Biochemist: What is the target, and where does the binder sit?

Structural biologist: It is a RelE family toxin of a type II toxin-antitoxin system from Desulfonatronovibrionaceae, possibly just one domain. The site is a mostly helical face with a neighbouring strand. Every structure and binding effect here is computed, not measured.

Biochemist: The target sequence is: MSLASWKIRFDRHAKKELLSLDRQGQADIWSYLLNRIAPAEDPRIYGDPLRKDLAGFWKYRVGSYRIIVEIRDQELVVLVVRVGNRKNVYGGH

The starting design, a 68-residue minibinder, is: MKTLTELIKEFIEYMKQGNKKKGLKTAKKILEILRQGVKPTEEEDKLLEEFMDIFGKEFFGFDNISIQ

Folding the sequences together gives this model.
């Protein structure tokens, strides 16, 4: 048996969103992903499932930020698709 | 106690050596300083830009140029 170690990946849009944050915000998010999500047996337990047009995606809360991910069990990948303030992560604009 | 500048240079050197274990350990120290809200100088911010690029690429699969 092995403890799963999830590979954290960012799509192009989420990478851009992360890099637009100040250094403290970037550090908060990277620390959360590295220390909580990557070593988790099941990363879903820390998040909330989304519905409707975002069904299949999960949301994490990191301070005032929200992270939206797709969890790909077969590849052991947590793909970050959105990063932003709670006011902006659903709007896109 | 090591400064933010010293830690970033140490990280870059470990990654040049291919020492990802020590690189990751050093990166976590850098992230903790940043989480405390330390405001980097302009020179430190340039080093942090390099740190973030290397760290994101090596540990999060960032593609640092193809995002256009």

How do they meet?

Structural biologist: The binder's second and third helices and the following loop cover a hydrophobic patch around target F10 and W30. Nearby, binder R35 and D45 form salt bridges with target D28 and R23. The start is our first template, the best design so far, on which swaps are made.

Biochemist: What does G37M+F60V do?

Structural biologist: Binder G37 grazes target Q24, while F60, in the loop, rests against target I8, F10, W30 and L34. By the model, this design is far less likely to bind. No reliable pose emerges. Valine is probably too short to replace the ring, though losing the flexible glycine may also matter.

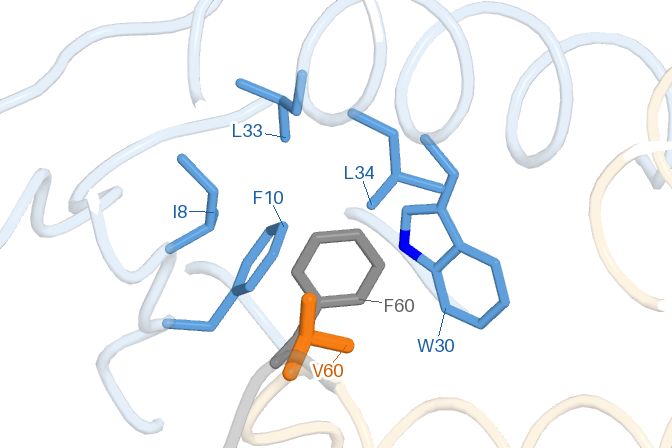
F60V overlaid on the earlier pose near target I8, F10, W30 and L34, with the old side chain gray, the new one orange and target residues blue. In every panel, a dashed line is a polar contact in that particular model; the text counts only contacts that most of the models share.

Biochemist: And Q36L+D45R?

Structural biologist: Binder Q36 skims target Q24. D45, in the third helix, makes both a salt bridge and a backbone hydrogen bond with target R23. Binding becomes far less likely in the model, which cannot settle on a pose. Facing one arginine with another is the natural suspect, although Q36L is not tested alone.

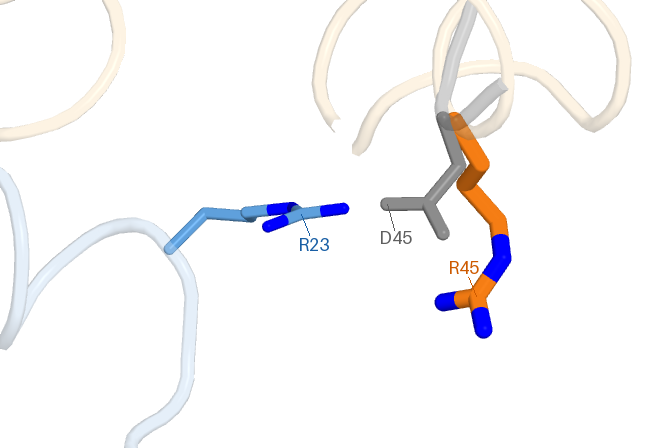
D45R overlaid on the earlier pose beside target R23.

Biochemist: What about P40T+M52A+G56M?

Structural biologist: Binder P40 brushes target R23. In the third helix, M52 lies against target W30, which G56 hardly reaches. The model rates this design far more likely to bind, and it becomes the template. M56 spans target F10, L18 and W30, and A52 still meets W30. T40 has no lasting contact, and binder F62 leaves W30. Methionine plausibly fills space that glycine left empty, with alanine making room, but the swaps share the credit.

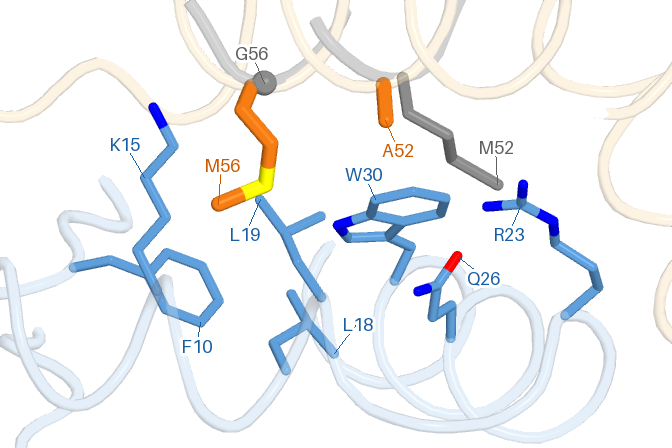
G56M and M52A with target F10, K15, L18 and W30.

Biochemist: On that template, how does L34G+D45W fare?

Structural biologist: The binder's L34, in the second helix, touches target A27, and D45 pairs with target R23. The design is much less likely to bind, by the model, and has no dependable pose. Tryptophan cannot form the salt bridge, and glycine removes packing and tends to weaken a helix. Either could be responsible.

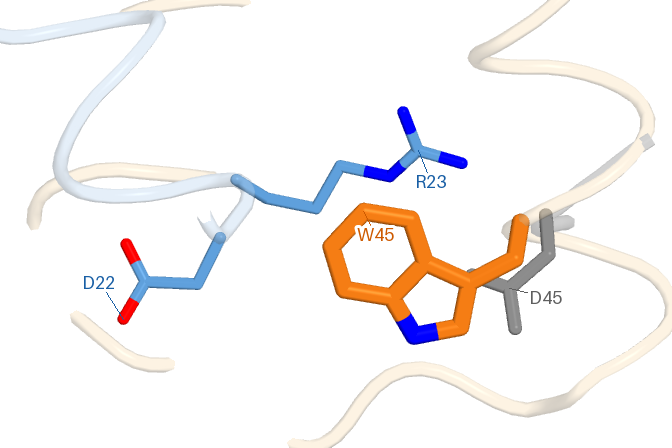
D45W overlaid on the earlier pose near target D22 and R23.

Biochemist: And L34V+F60W?

Structural biologist: Binder L34 meets target A27, while F60 nestles among target I8, F10, W30, L33 and L34. The predicted likelihood of binding falls sharply. V34 touches target R23 and A27, but W60 keeps only F10 and W30. Binder A52 and M56 lose target W30 and F10 respectively, and D45 loses its backbone hydrogen bond. The larger ring may fit poorly and displace its neighbours.

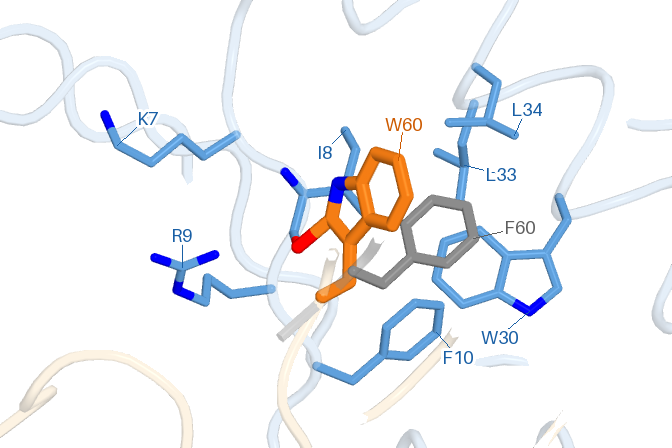
F60W with target I8, F10, W30, L33 and L34.

Biochemist: What happens with M56Q+I67M?

Structural biologist: Binder M56 covers target F10, L18 and W30, and I67, in the tail, touches target D11 and V81. This one is less likely to bind, by the model. Q56 meets target F10 and K15 and hydrogen-bonds to W30, but misses L18, while M67 has no steady partner. The binder loop gains hydrogen bonds to target R9 and F10, yet these apparently do not repay the lost hydrophobic contact.

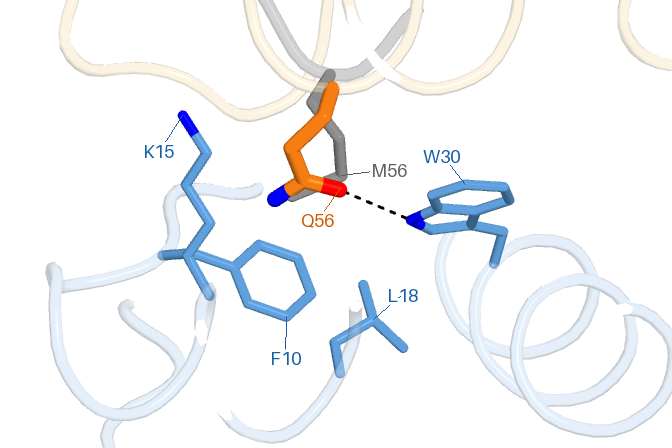
M56Q with target F10, K15, L18 and W30.

Biochemist: How about K28N+L31V+N64E?

Structural biologist: In the binder's second helix, K28 grazes target N35, and L31 sits against target A27 and W30. N64, in the loop, hydrogen-bonds to target R12. The model finds binding about as likely as before, so the template stays. N28 and E64 make no lasting contacts, and V31 trades W30 for target S31. Binder F51 now reaches W30, perhaps compensating.

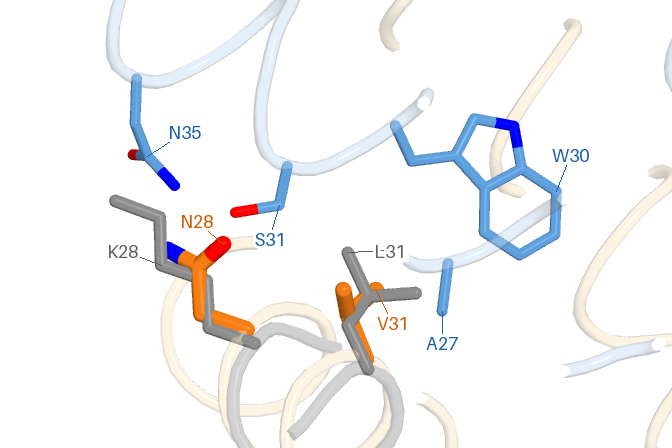
L31V and K28N with target A27, W30, S31 and N35.

Biochemist: And E50K+F55L?

Structural biologist: Both are in the binder's third helix. E50 has no steady partner, and F55 leans on target W30 and L34. The design is more likely to bind, by the model, and becomes the template. K50 stays unpaired, and L55 keeps only W30. However, binder L24 now meets target L34, and K28 lies against target N35 and hydrogen-bonds to it. The smaller leucine may let the second helix settle closer, though the charge reversal could contribute.

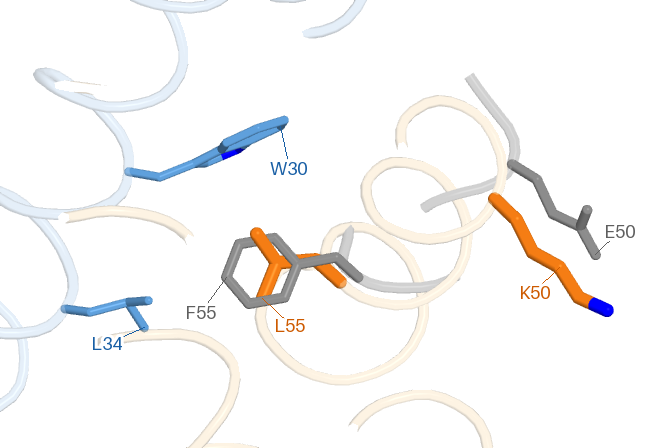
F55L and E50K with target W30 and L34.

Biochemist: From there, what does F60D+I65T+I67W do?

Structural biologist: Binder F60 occupies its hydrophobic pocket, I65 skims target R9, and I67 has no steady contact in this template. The modelled chance of binding drops steeply. D60 leaves the pocket for a salt bridge with target K15, and neither T65 nor W67 engages. Binder K28 loses its hydrogen bond, and A52 loses target W30. Burying a charge is costly, which probably explains why aspartate goes elsewhere.

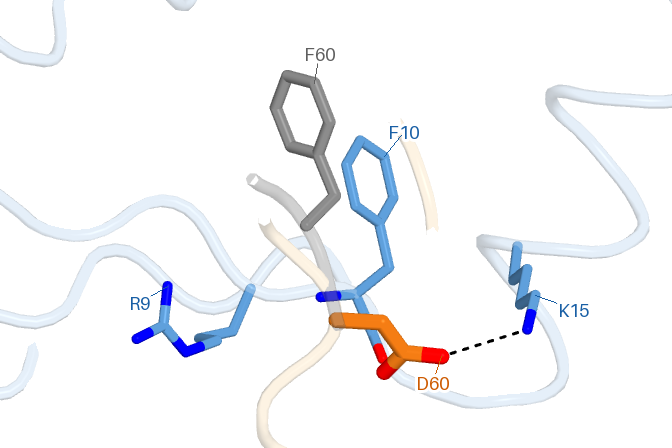
F60D with target R9, F10 and K15, the old binder overlaid on the new pose.

Biochemist: What about L24M+L31V+I67L?

Structural biologist: Binder L24 touches target L34, L31 meets target A27, W30 and S31, and I67 is free. By the model, the design is less likely to bind. M24 and V31 keep those partners, and L67 only brushes the target. Binder E32 gains a hydrogen bond to target S31, but K28 loses its hold on target N35. That loss may be the cost, though no single swap can be blamed.

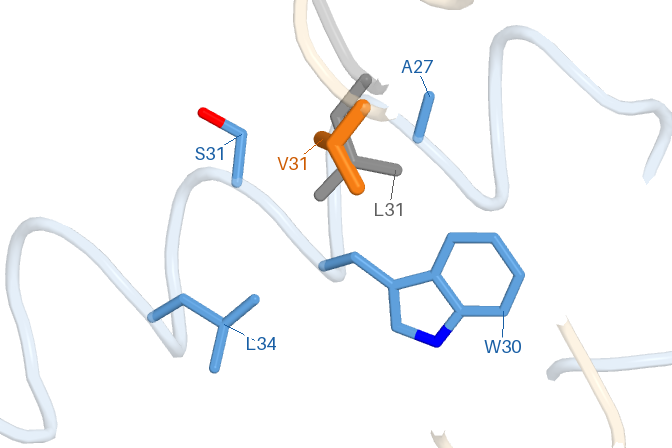
L31V with target A27, W30, S31 and L34.

Biochemist: And K28M+L31V+F60R?

Structural biologist: Binder K28 hydrogen-bonds to target N35, L31 lies by target A27, W30 and S31, and F60 fills the pocket. The model makes binding far less likely and offers no trustworthy pose. Arginine is a poor match for a greasy pocket, and methionine cannot replace lysine's hydrogen bond.

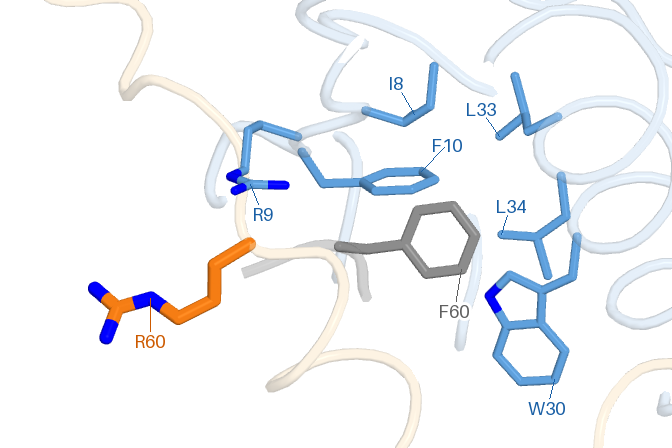
F60R overlaid on the earlier pose near target I8, F10, W30, L33 and L34.

Biochemist: How does L34D+R35F+F59M turn out?

Structural biologist: Binder L34 now only skims target R23, Q24 and A27, and F59 grazes target I8 and R9. R35 touches target A27, bridges to D28 and has a backbone hydrogen bond with Q24. This design is far less likely to bind, by the model. With no reliable pose, I can only infer that aspartate disturbs packing or that phenylalanine suits this polar edge badly.

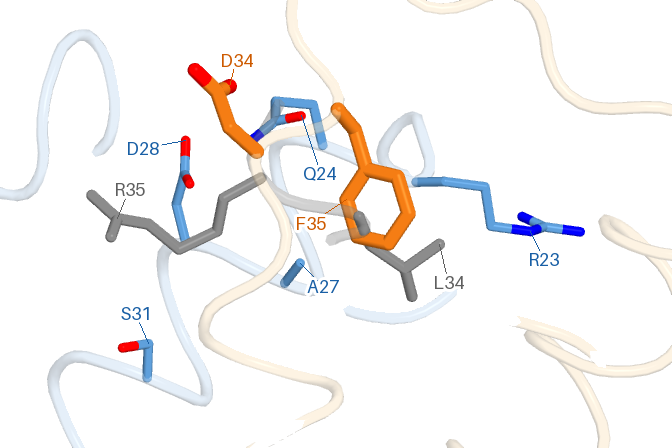
R35F and L34D with target R23, Q24, A27 and D28.

Biochemist: What of G61D+F62D+I67E?

Structural biologist: In the binder's loop, G61 brushes target I8 and R9, F62 brushes target F10 and R12, and I67 is free. The predicted likelihood of binding hardly moves, and the template stands. D62 forms a salt bridge with target R9, D61 grazes it, and E67 stays free. Binder F60 gains a backbone hydrogen bond with target F10. Such exposed interactions may add little, since water competes for them.

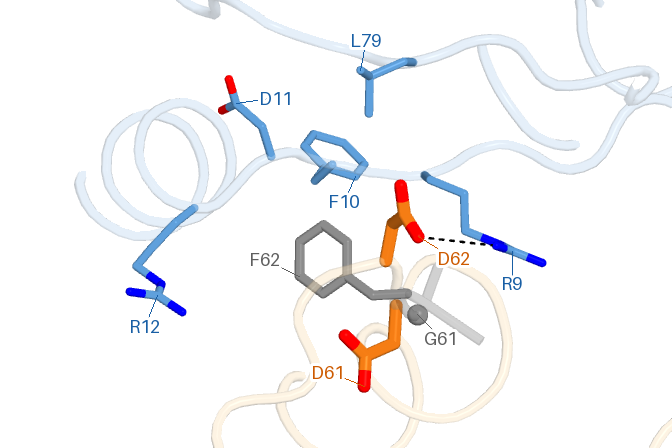
F62D and G61D with target R9, F10, D11 and R12.

Biochemist: And R35K+A52P?

Structural biologist: Binder R35 pairs with target D28, and A52 touches target W30. The model judges this design less likely to bind. K35 keeps the backbone hydrogen bond to target Q24 but not the salt bridge. P52 still meets W30, while binder M56 loses target L18. Proline may distort the third helix, though its effect cannot be separated from lysine's.

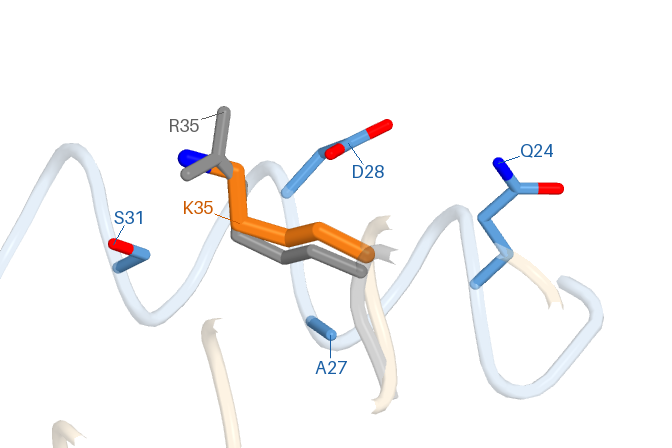
R35K with target Q24, A27, D28 and S31.

Biochemist: What happens with L34D+F60R+G61F?

Structural biologist: Binder L34 lies lightly by target R23, Q24 and A27, F60 is in the pocket, and G61 skims the target's strand. Binding is much less likely, by the model. The pose shifts: D34 bridges to target R23, R60 sits beside the like-charged target R9, and F61 finds no partner. Binder A52 and M56 lose target W30 and F10 respectively. A new salt bridge seemingly cannot replace the hydrophobic core.

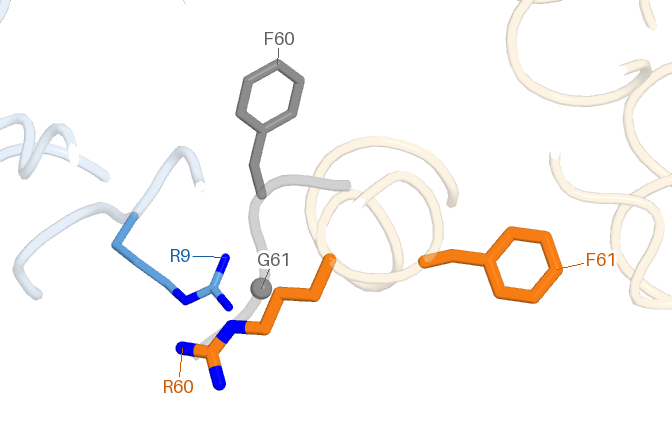
F60R and G61F with target R9, the old binder overlaid on the new pose.

Biochemist: How about R35A+Q36R+I67F?

Structural biologist: Binder R35 bridges to target D28, Q36 grazes target Q24, and I67 is unengaged. By the model, the design is about as likely to bind as the template, which stays. A35 retains only the backbone hydrogen bond to Q24, R36 still just grazes Q24, and F67 is free. The D28 salt bridge thus looks dispensable, so its loss alone probably does not explain the K35 and F35 designs.

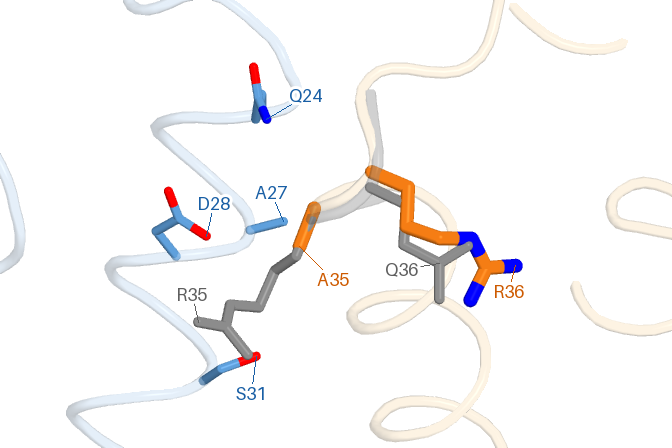
R35A and Q36R with target Q24, A27, D28 and S31.

Biochemist: And Q36Y+F62Y?

Structural biologist: Binder Q36 brushes target Q24, and F62 brushes target F10 and R12. The model sees no real change in the likelihood of binding, so neither swap is kept. Y36 skims Q24 and Y62 skims target R9. Both positions seem peripheral enough to tolerate varied side chains.

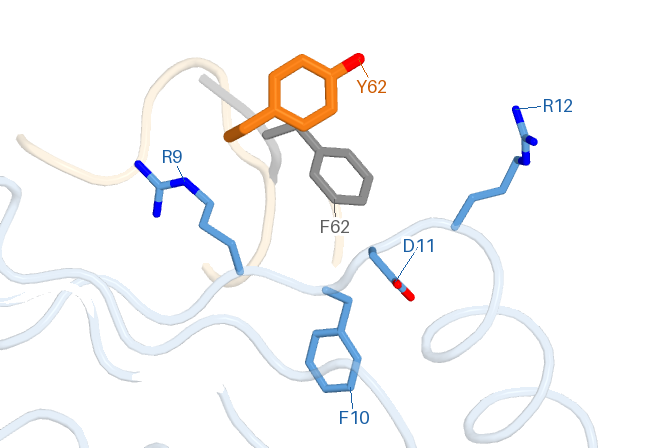
F62Y with target R9, F10, D11 and R12.

Biochemist: What does L55M+F60Y do?

Structural biologist: Binder L55 rests on target W30, and F60 sits among target I8, F10, W30, L33 and L34. The design is far less likely to bind, by the model. M55 keeps W30, but Y60 leaves the pocket for target K15. Binder A52 loses W30, and K28 loses its hydrogen bond. The pocket may have neither room nor a partner for tyrosine's hydroxyl.

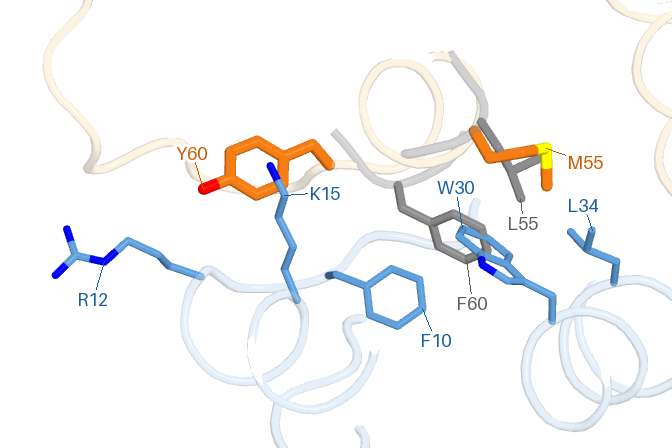
F60Y and L55M with target F10, K15, W30 and L34, the old binder overlaid on the new pose.

Biochemist: Which design is best overall?

Structural biologist: The one carrying P40T+M52A+G56M and E50K+F55L. By the model, it is far more likely to bind than the start, and its interface is confidently predicted. Its sequence is: MKTLTELIKEFIEYMKQGNKKKGLKTAKKILEILRQGVKTTEEEDKLLEKFADILMKEFFGFDNISIQ

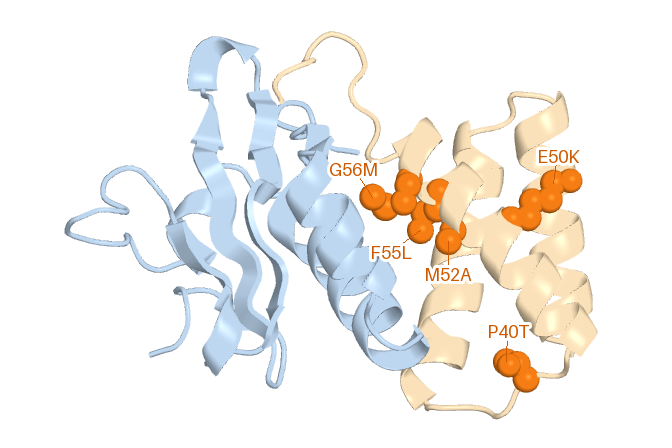
The final complex, with the target pale blue, the binder pale orange and side chains that differ from the start as orange spheres.

Biochemist: So what does this target want from a binder?

Structural biologist: The predictions favor close hydrophobic packing around target F10 and W30. That means phenylalanine at binder position 60, methionine at 56 reaching target L18, a small residue at 52, and leucines at 31 and 55. At the edges, they favor binder D45 and L48 against target R23, L24 against target L34, and K28 hydrogen-bonding to target N35. Binder positions 36, 61, 62 and 67 look tolerant, and 35 can take alanine.

Because swaps come in groups, individual blame is an inference. Still, every design replacing binder F60, D45 or L34 is predicted to be far less likely to bind. The predictions also argue against a polar residue at 56, proline within the third helix, and trading core packing for exposed salt bridges.